The target is a DUF739 domain-containing protein from Eubacteriales.

Target sequence: MNKQLLQSYIVKYDGNQKNLAEALGISLSRLNAKMNCYGGAEFTQSEMAFIKARYGLGDEEFNQIFFANLVS

Starting nanobody, numbered sequentially along its chain: QVQLQESGGGLVQAGGSLRLSCAASGTIGRILMMGWYRQAPGKERELVASIERLGRILYADSVKGRFTISRDNAKNTVYLQMNSLKPEDTAVYYCAVFSRDDDDDDGISVYWGQGTQVTVSS

Predicted starting complex, target first:
Amino acid sequence: MNKQLLQSYIVKYDGNQKNLAEALGISLSRLNAKMNCYGGAEFTQSEMAFIKARYGLGDEEFNQIFFANLVS
Amino acid sequence: QVQLQESGGGLVQAGGSLRLSCAASGTIGRILMMGWYRQAPGKERELVASIERLGRILYADSVKGRFTISRDNAKNTVYLQMNSLKPEDTAVYYCAVFSRDDDDDDGISVYWGQGTQVTVSS
Repeated sequence: MNKQLLQSYIVKYDGNQKNLAEALGISLSRLNAKMNCYGGAEFTQSEMAFIKARYGLGDEEFNQIFFANLVS
Repeated sequence: QVQLQESGGGLVQAGGSLRLSCAASGTIGRILMMGWYRQAPGKERELVASIERLGRILYADSVKGRFTISRDNAKNTVYLQMNSLKPEDTAVYYCAVFSRDDDDDDGISVYWGQGTQVTVSS
């Protein structure tokens, strides 16, 4: 996951991580853990699809955020 | 288990209107977003419009000003009013529902309708 790129979209469309966390129905602390991979925290495929829809991402933008150069 | 029932598709002349409906039923958790996608032959499925639990609405640029998404929370139903239809709007339209279904689940479930054909003749 490209954290810097995701953060740029968060700032652009939500202004801050708190608003994205509220939209996802999780705590800001939980979102931050996923953003930073603390304790192995990761976004699920369904959460990634939600973010894709929320920000209107195309497939290329989506892959650059979540699957850049690494097919993981 | 969640089931989505789509209706309202069909054949219409250019400039005409259709209204799609999608009713979600079953064991639905907390709905976070409902939306409409479409897929024309030989093209990828694309987002048409979405409406989030808190009221945020997004439209694809190609449908802005012509399509209106709305919902009825009491019925768990999302609608797509499609006006000023063009032949390029021809596609299979899919309803999608994003929900947090299980309190021990760290993610969101996505449910898809079976699709309804919209055909716009010139």

All structures and changes in binding described here come from computation, not measurement.

## Round 1

Q: In what direction, if any, would E52Q+R100Q move predicted binding to the target?

A: Sharply downward, so the starting design remains the parent. Binder E52, in CDR2, forms a salt bridge with target R54, while binder R100, in CDR3, hydrogen-bonds to the backbone of target L24 and G25. The variant cannot be placed reliably on the target. Losing either charge could be responsible.

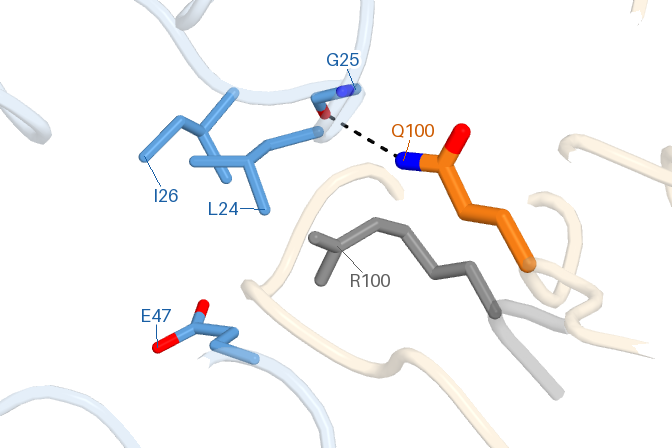
R100Q, with the old side chain in gray, the new one in orange, and target L24, G25, I26 and E47 in blue. Dashes in these pictures mark polar contacts in a single prediction; only those that persist from model to model count as bonds in the text.

## Round 2

Q: Is E52Y+V110H expected to be affinity-enhancing, affinity-reducing or neutral?

A: Affinity-reducing, and the parent stays. Tyrosine lacks the charge that pairs binder E52 with target R54, and histidine puts a polar ring where binder V110, in CDR3, rests against target S46. No dependable model of the complex emerges, so the new contacts are unknown.

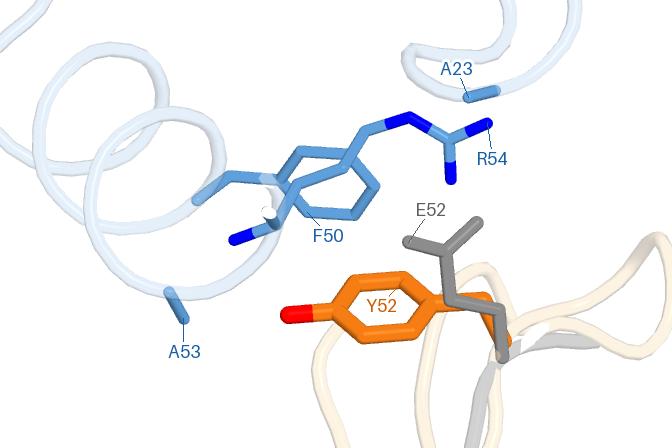
E52Y with target A23, F50, A53 and R54.

## Round 3

Q: Which way is S99Q predicted to shift affinity?

A: Neither way; affinity is likely about the same, and the mutation is not kept. Neither side chain at this CDR3 position holds a lasting contact with the target. Binder R30 and R53 gain hydrogen bonds to the backbone of target G25 and E22, respectively, without evident benefit.

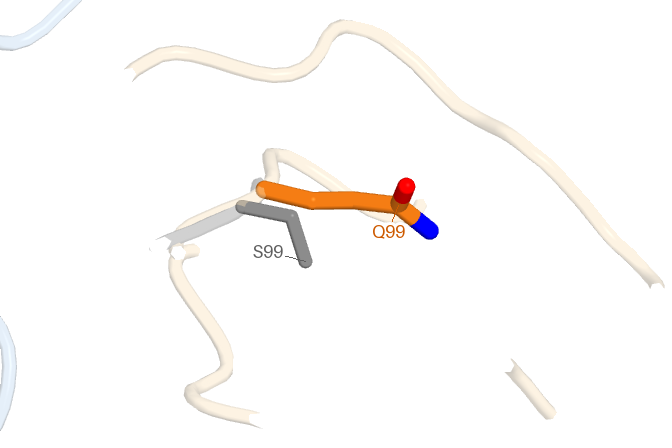
S99Q, with no target residue near enough to draw.

## Round 4

Q: Gain, loss or no change in predicted binding from V110L?

A: A large gain, and this variant becomes the parent. Valine packs against target S46, whereas leucine only grazes S46 and A49 on the same target helix. The longer hydrophobic side chain may help settle CDR3, but such light contacts do not explain the size of the gain.

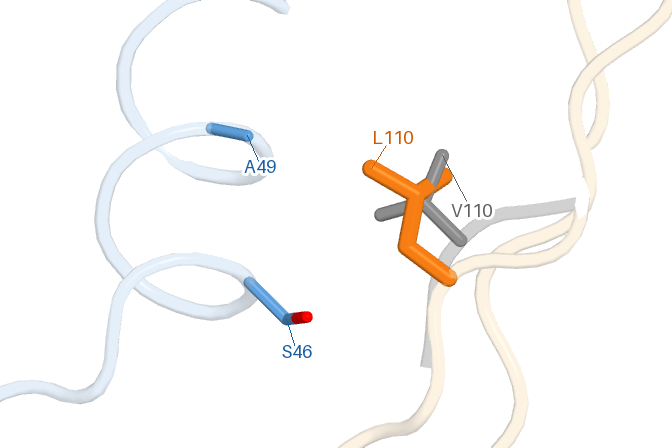
V110L beside target S46 and A49.

## Round 5

Q: Is L58Q+F98M likely to harm binding?

A: Yes, it is predicted to be harmful, and neither mutation is kept. In CDR2, glutamine preserves leucine's contact with target G56 and adds a hydrogen bond to the backbone of target R54. In CDR3, methionine lies against target A49 and F50, as phenylalanine does. Losing the aromatic ring may outweigh the new bond, though this round cannot separate the two mutations.

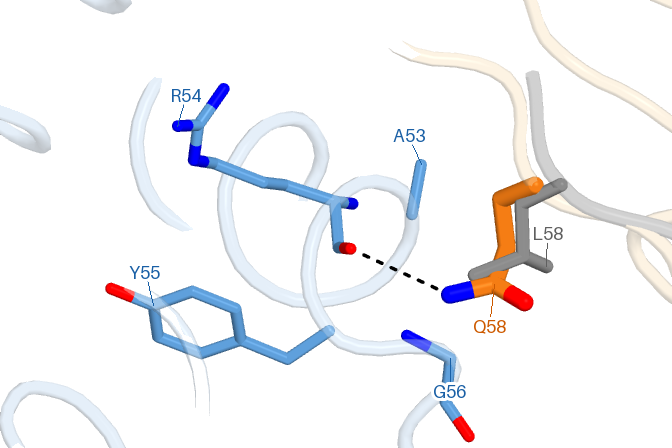
L58Q with target A53, R54, Y55 and G56.

## Round 6

Q: Would R100A+L110P make the binder better?

A: Probably not; its computed binding is far worse, and the parent stands. Alanine cannot reproduce the hydrogen bonds from binder R100 to the backbone of target L24 and G25. Proline replaces the recently gained leucine near target S46 and A49 and may distort the binder's backbone. Both explanations are tentative, since the variant has no trustworthy placement.

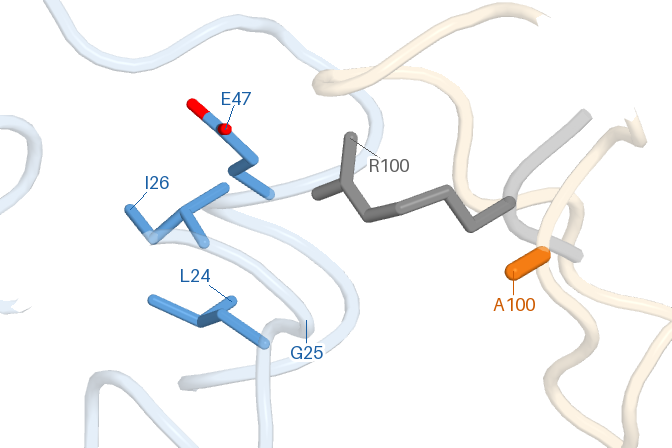
R100A with target L24, G25, I26 and E47.

## Round 7

Q: In what direction, if any, would S50L+I108H move modelled binding?

A: Steeply downward, so both are dropped. Binder I108, in CDR3, nestles against target S46, E47 and F50. Histidine hydrogen-bonds to target L24, S46 and E47 but gives up F50. Binder position 50, in CDR2, goes from brushing target A53 to brushing R54. The whole binder shifts, and its M33 leaves target A53 and R54. The polar bonds seem a poor trade for the lost packing, but either mutation could drive the shift.

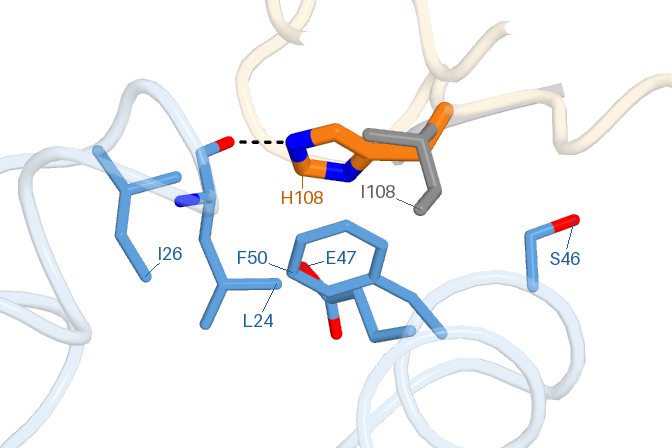
I108H among target L24, I26, S46, E47 and F50.

## Round 8

Q: Does the prediction class F98H as affinity-enhancing, affinity-reducing or neutral?

A: Strongly affinity-reducing, so the parent keeps F98. Histidine still sits on target A49 and F50, although binder L58 loses touch with target G56. A smaller, more polar ring probably suits this hydrophobic patch poorly, because burying its nitrogens without partners costs energy.

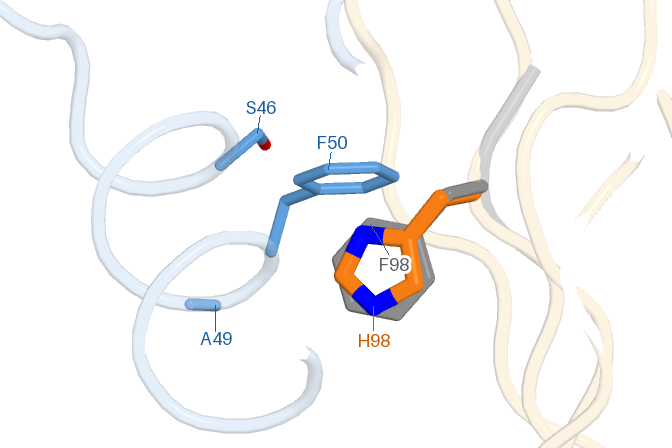
F98H with target S46, A49 and F50.

## Round 9

Q: In which direction is L54F+I108L expected to shift affinity?

A: Upward; affinity likely rises, and both join V110L in the new parent. At binder position 54, in CDR2, phenylalanine takes over leucine's contact with target E22. Binder L108 keeps isoleucine's packing against target S46, E47 and F50, and its backbone hydrogen-bonds to S46. Binder R100 loses its bond to target G25. A broader ring or a better-fitting branch may improve the packing, but neither mutation can be credited alone.

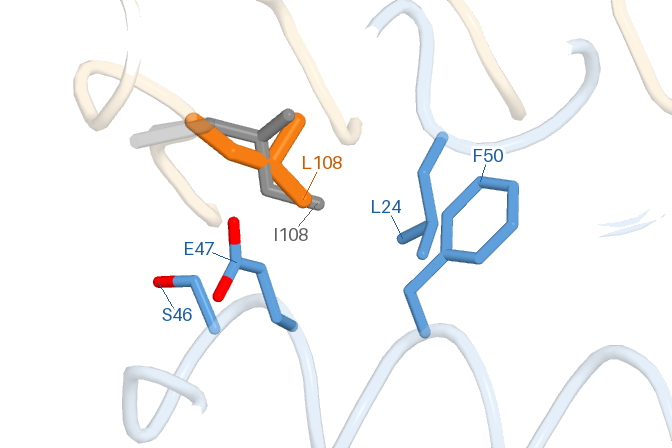
I108L with target L24, S46, E47 and F50.

## Round 10

Q: Gain, loss or no change in computed affinity from F98I?

A: A large loss, and the mutation is discarded. Phenylalanine spans target A49 and F50, while isoleucine reaches only F50. Hydrophobicity alone is apparently not enough here, as a short, branched side chain cannot cover the same surface as a flat ring.

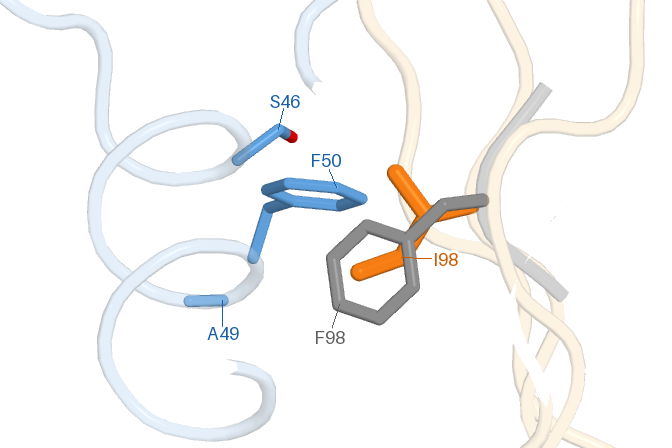
F98I beside target S46, A49 and F50.

## Round 11

Q: Is S50E likely to be harmful to binding?

A: Yes, severely so in the prediction, and the parent is retained. Serine only skims target A53, whereas glutamate forms a salt bridge with target R54. Around it the contacts rearrange: binder Y37 replaces binder M33 against target A53 and R54, and binder L32 moves from target L24 to G25. The parent already pairs that arginine with its own E52, so a second acid may disturb more than it adds.

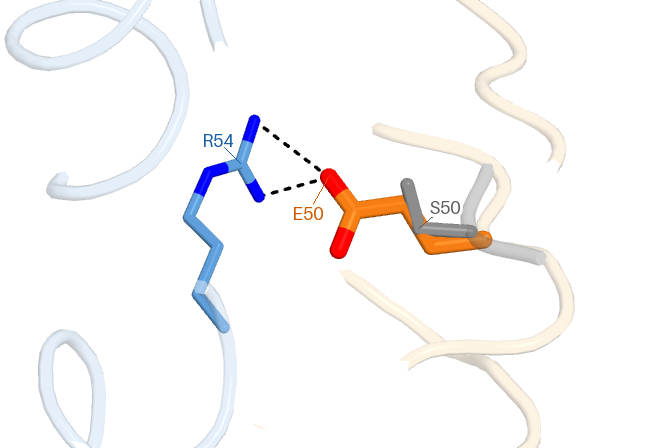
S50E and target R54, with the old binder laid onto the new pose.

## Round 12

Q: Would F98M make the binder better?

A: Probably not; modelled binding looks far worse, so it is not adopted. Methionine keeps the contacts with target A49 and F50, but binder L108 comes away from target F50. Taken with the histidine and isoleucine results, this suggests that the site needs a large, rigid, nonpolar ring, which may also support neighboring packing.

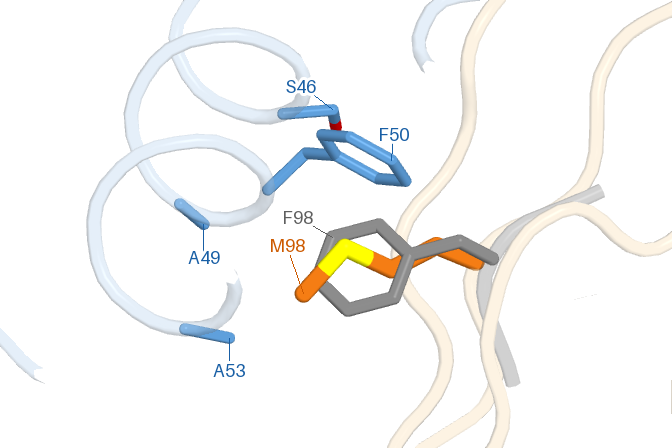
F98M with target S46, A49, F50 and A53.

## Round 13

Q: In what direction, if any, would S109Y move predicted binding?

A: It stays roughly put, and so does the parent. Serine and tyrosine alike make only glancing contact with target S46. This CDR3 position seems to have room for a ring but little for it to grip.

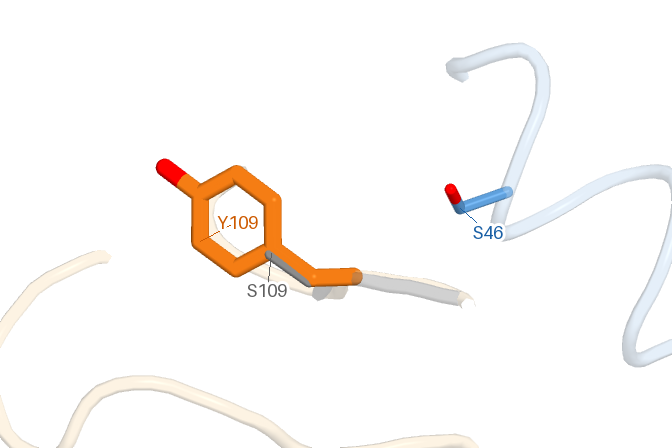
S109Y near target S46.

## Round 14

Q: Is D106Q+L108S modelled as affinity-enhancing, affinity-reducing or neutral?

A: Affinity-reducing, and neither is carried forward. Binder D106, in CDR3, forms salt bridges with target R30 and K34, while glutamine finds no stable partner. Serine trades leucine's packing on target S46, E47 and F50 for hydrogen bonds to target T44 and S46. Binder D105 steps in to pair with target K34, but this apparently fails to offset the lost charge, the lost packing or both.

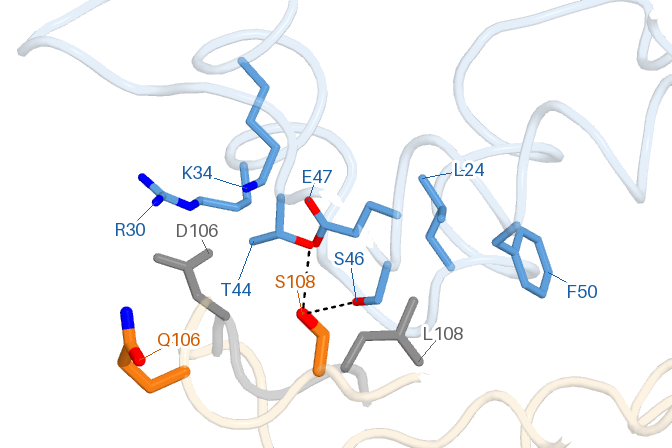
D106Q+L108S with target L24, R30, K34, T44, S46, E47 and F50.

## Round 15

Q: Which way is S50F predicted to shift affinity?

A: Downward; affinity likely drops, and serine stays. The ring turns a faint contact with target A53 into real packing, but binder L58 loses target G56. Every variant with a larger residue at binder position 50 fares worse, which suggests that bulk here disturbs the surrounding fit.

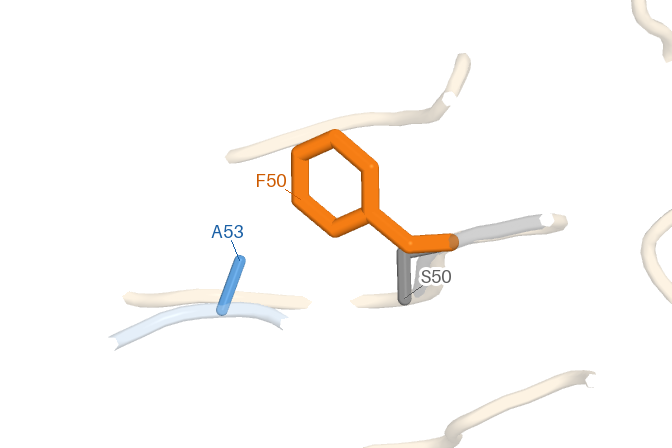
S50F beside target A53.

## Round 16

Q: Gain, loss or no change in expected binding from R30Q+E52D?

A: A large loss, leaving the parent in place. Binder R30, in CDR1, hydrogen-bonds to the backbone of target G25, while glutamine holds no consistent contact. Aspartate keeps the salt bridge to target R54 but, being one carbon shorter than glutamate, seems unable to pack against it. Binder D106 also loses its bridge to target K34. Reach may matter at both mutated positions, though their shares of the loss are unknown.

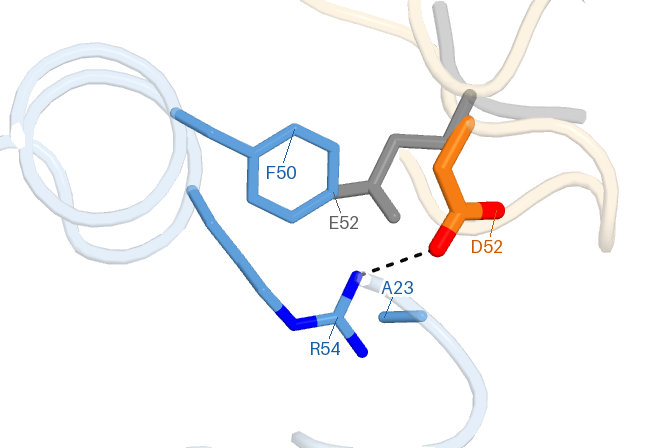
E52D with target A23, F50 and R54.

## Round 17

Q: Is L58H likely to harm binding?

A: No, it is predicted to be about neutral, and the parent keeps leucine. Both side chains rest on target G56, so this loop contact appears to tolerate some polarity. Binder R100 regains its bond to the backbone of target G25, and binder E44 no longer lies near the like-charged target D59, with no clear net benefit.

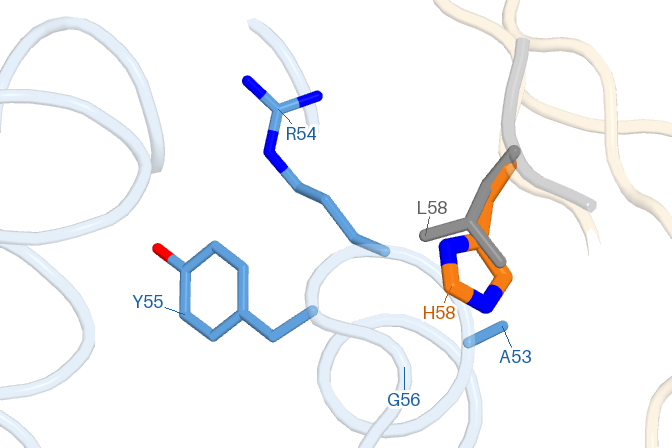
L58H with target A53, R54, Y55 and G56.

## Round 18

Q: Would M33L make the binder better?

A: Probably not; computed binding looks about unchanged, and the mutation is left out. In CDR1, methionine touches target F50, A53 and R54, while leucine meets only F50. That remaining hydrophobic contact may be the one that matters most at this position.

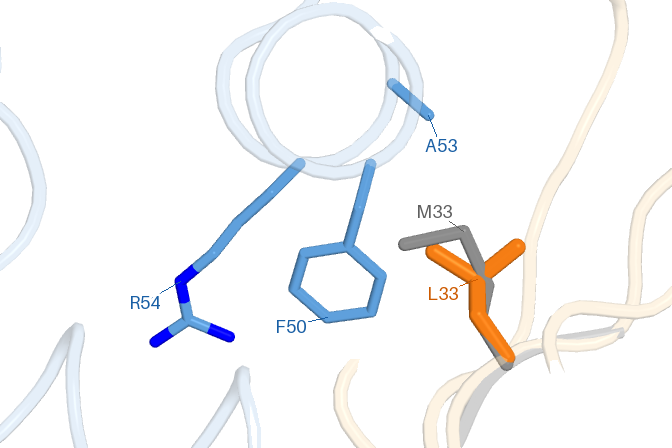
M33L with target F50, A53 and R54.

## The resulting design

The best design is the parent from round 9, carrying L54F+I108L+V110L. It is predicted to bind far better than the starting nanobody, and its interface is modelled with confidence.

Final sequence: QVQLQESGGGLVQAGGSLRLSCAASGTIGRILMMGWYRQAPGKERELVASIERFGRILYADSVKGRFTISRDNAKNTVYLQMNSLKPEDTAVYYCAVFSRDDDDDDGLSLYWGQGTQVTVSS

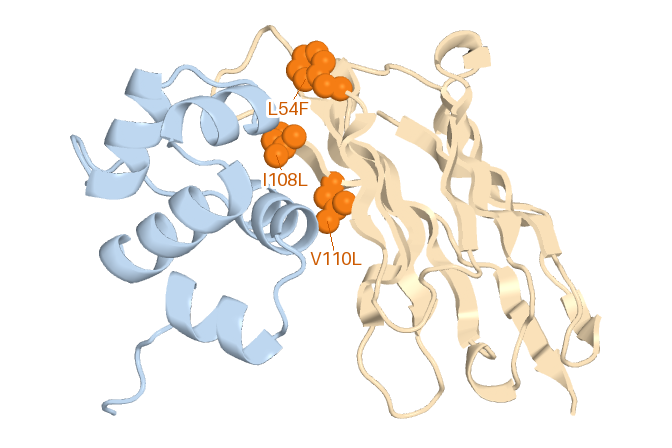
The whole final complex, with the target in pale blue, the binder in pale orange and the side chains of L54F+I108L+V110L as orange spheres.

## What this target wants

The predictions favor well-fitted nonpolar side chains along the target helix bearing S46, A49, F50 and A53. Binder position 98 prefers phenylalanine to histidine, isoleucine or methionine. Leucine at binder position 110 is the one gain traced to a single mutation, while the binder's L108 and F54 are favored as a pair.

Around this core, the favored designs keep binder E52 against target R54, binder D106 against target R30 and K34, and binder R30 and R100 on the backbone of target G25 and L24. The evidence for these comes from paired mutations. Binder R56 also forms a salt bridge with target D14, but is untested.

The predictions argue against enlarging binder S50 and, less directly, against polar residues at binder position 108 or histidine and proline at 110. The binder tolerates M33L, L58H, S99Q and S109Y without clear gain. A new hydrogen bond or salt bridge is not expected to help when it comes at the expense of the existing packing.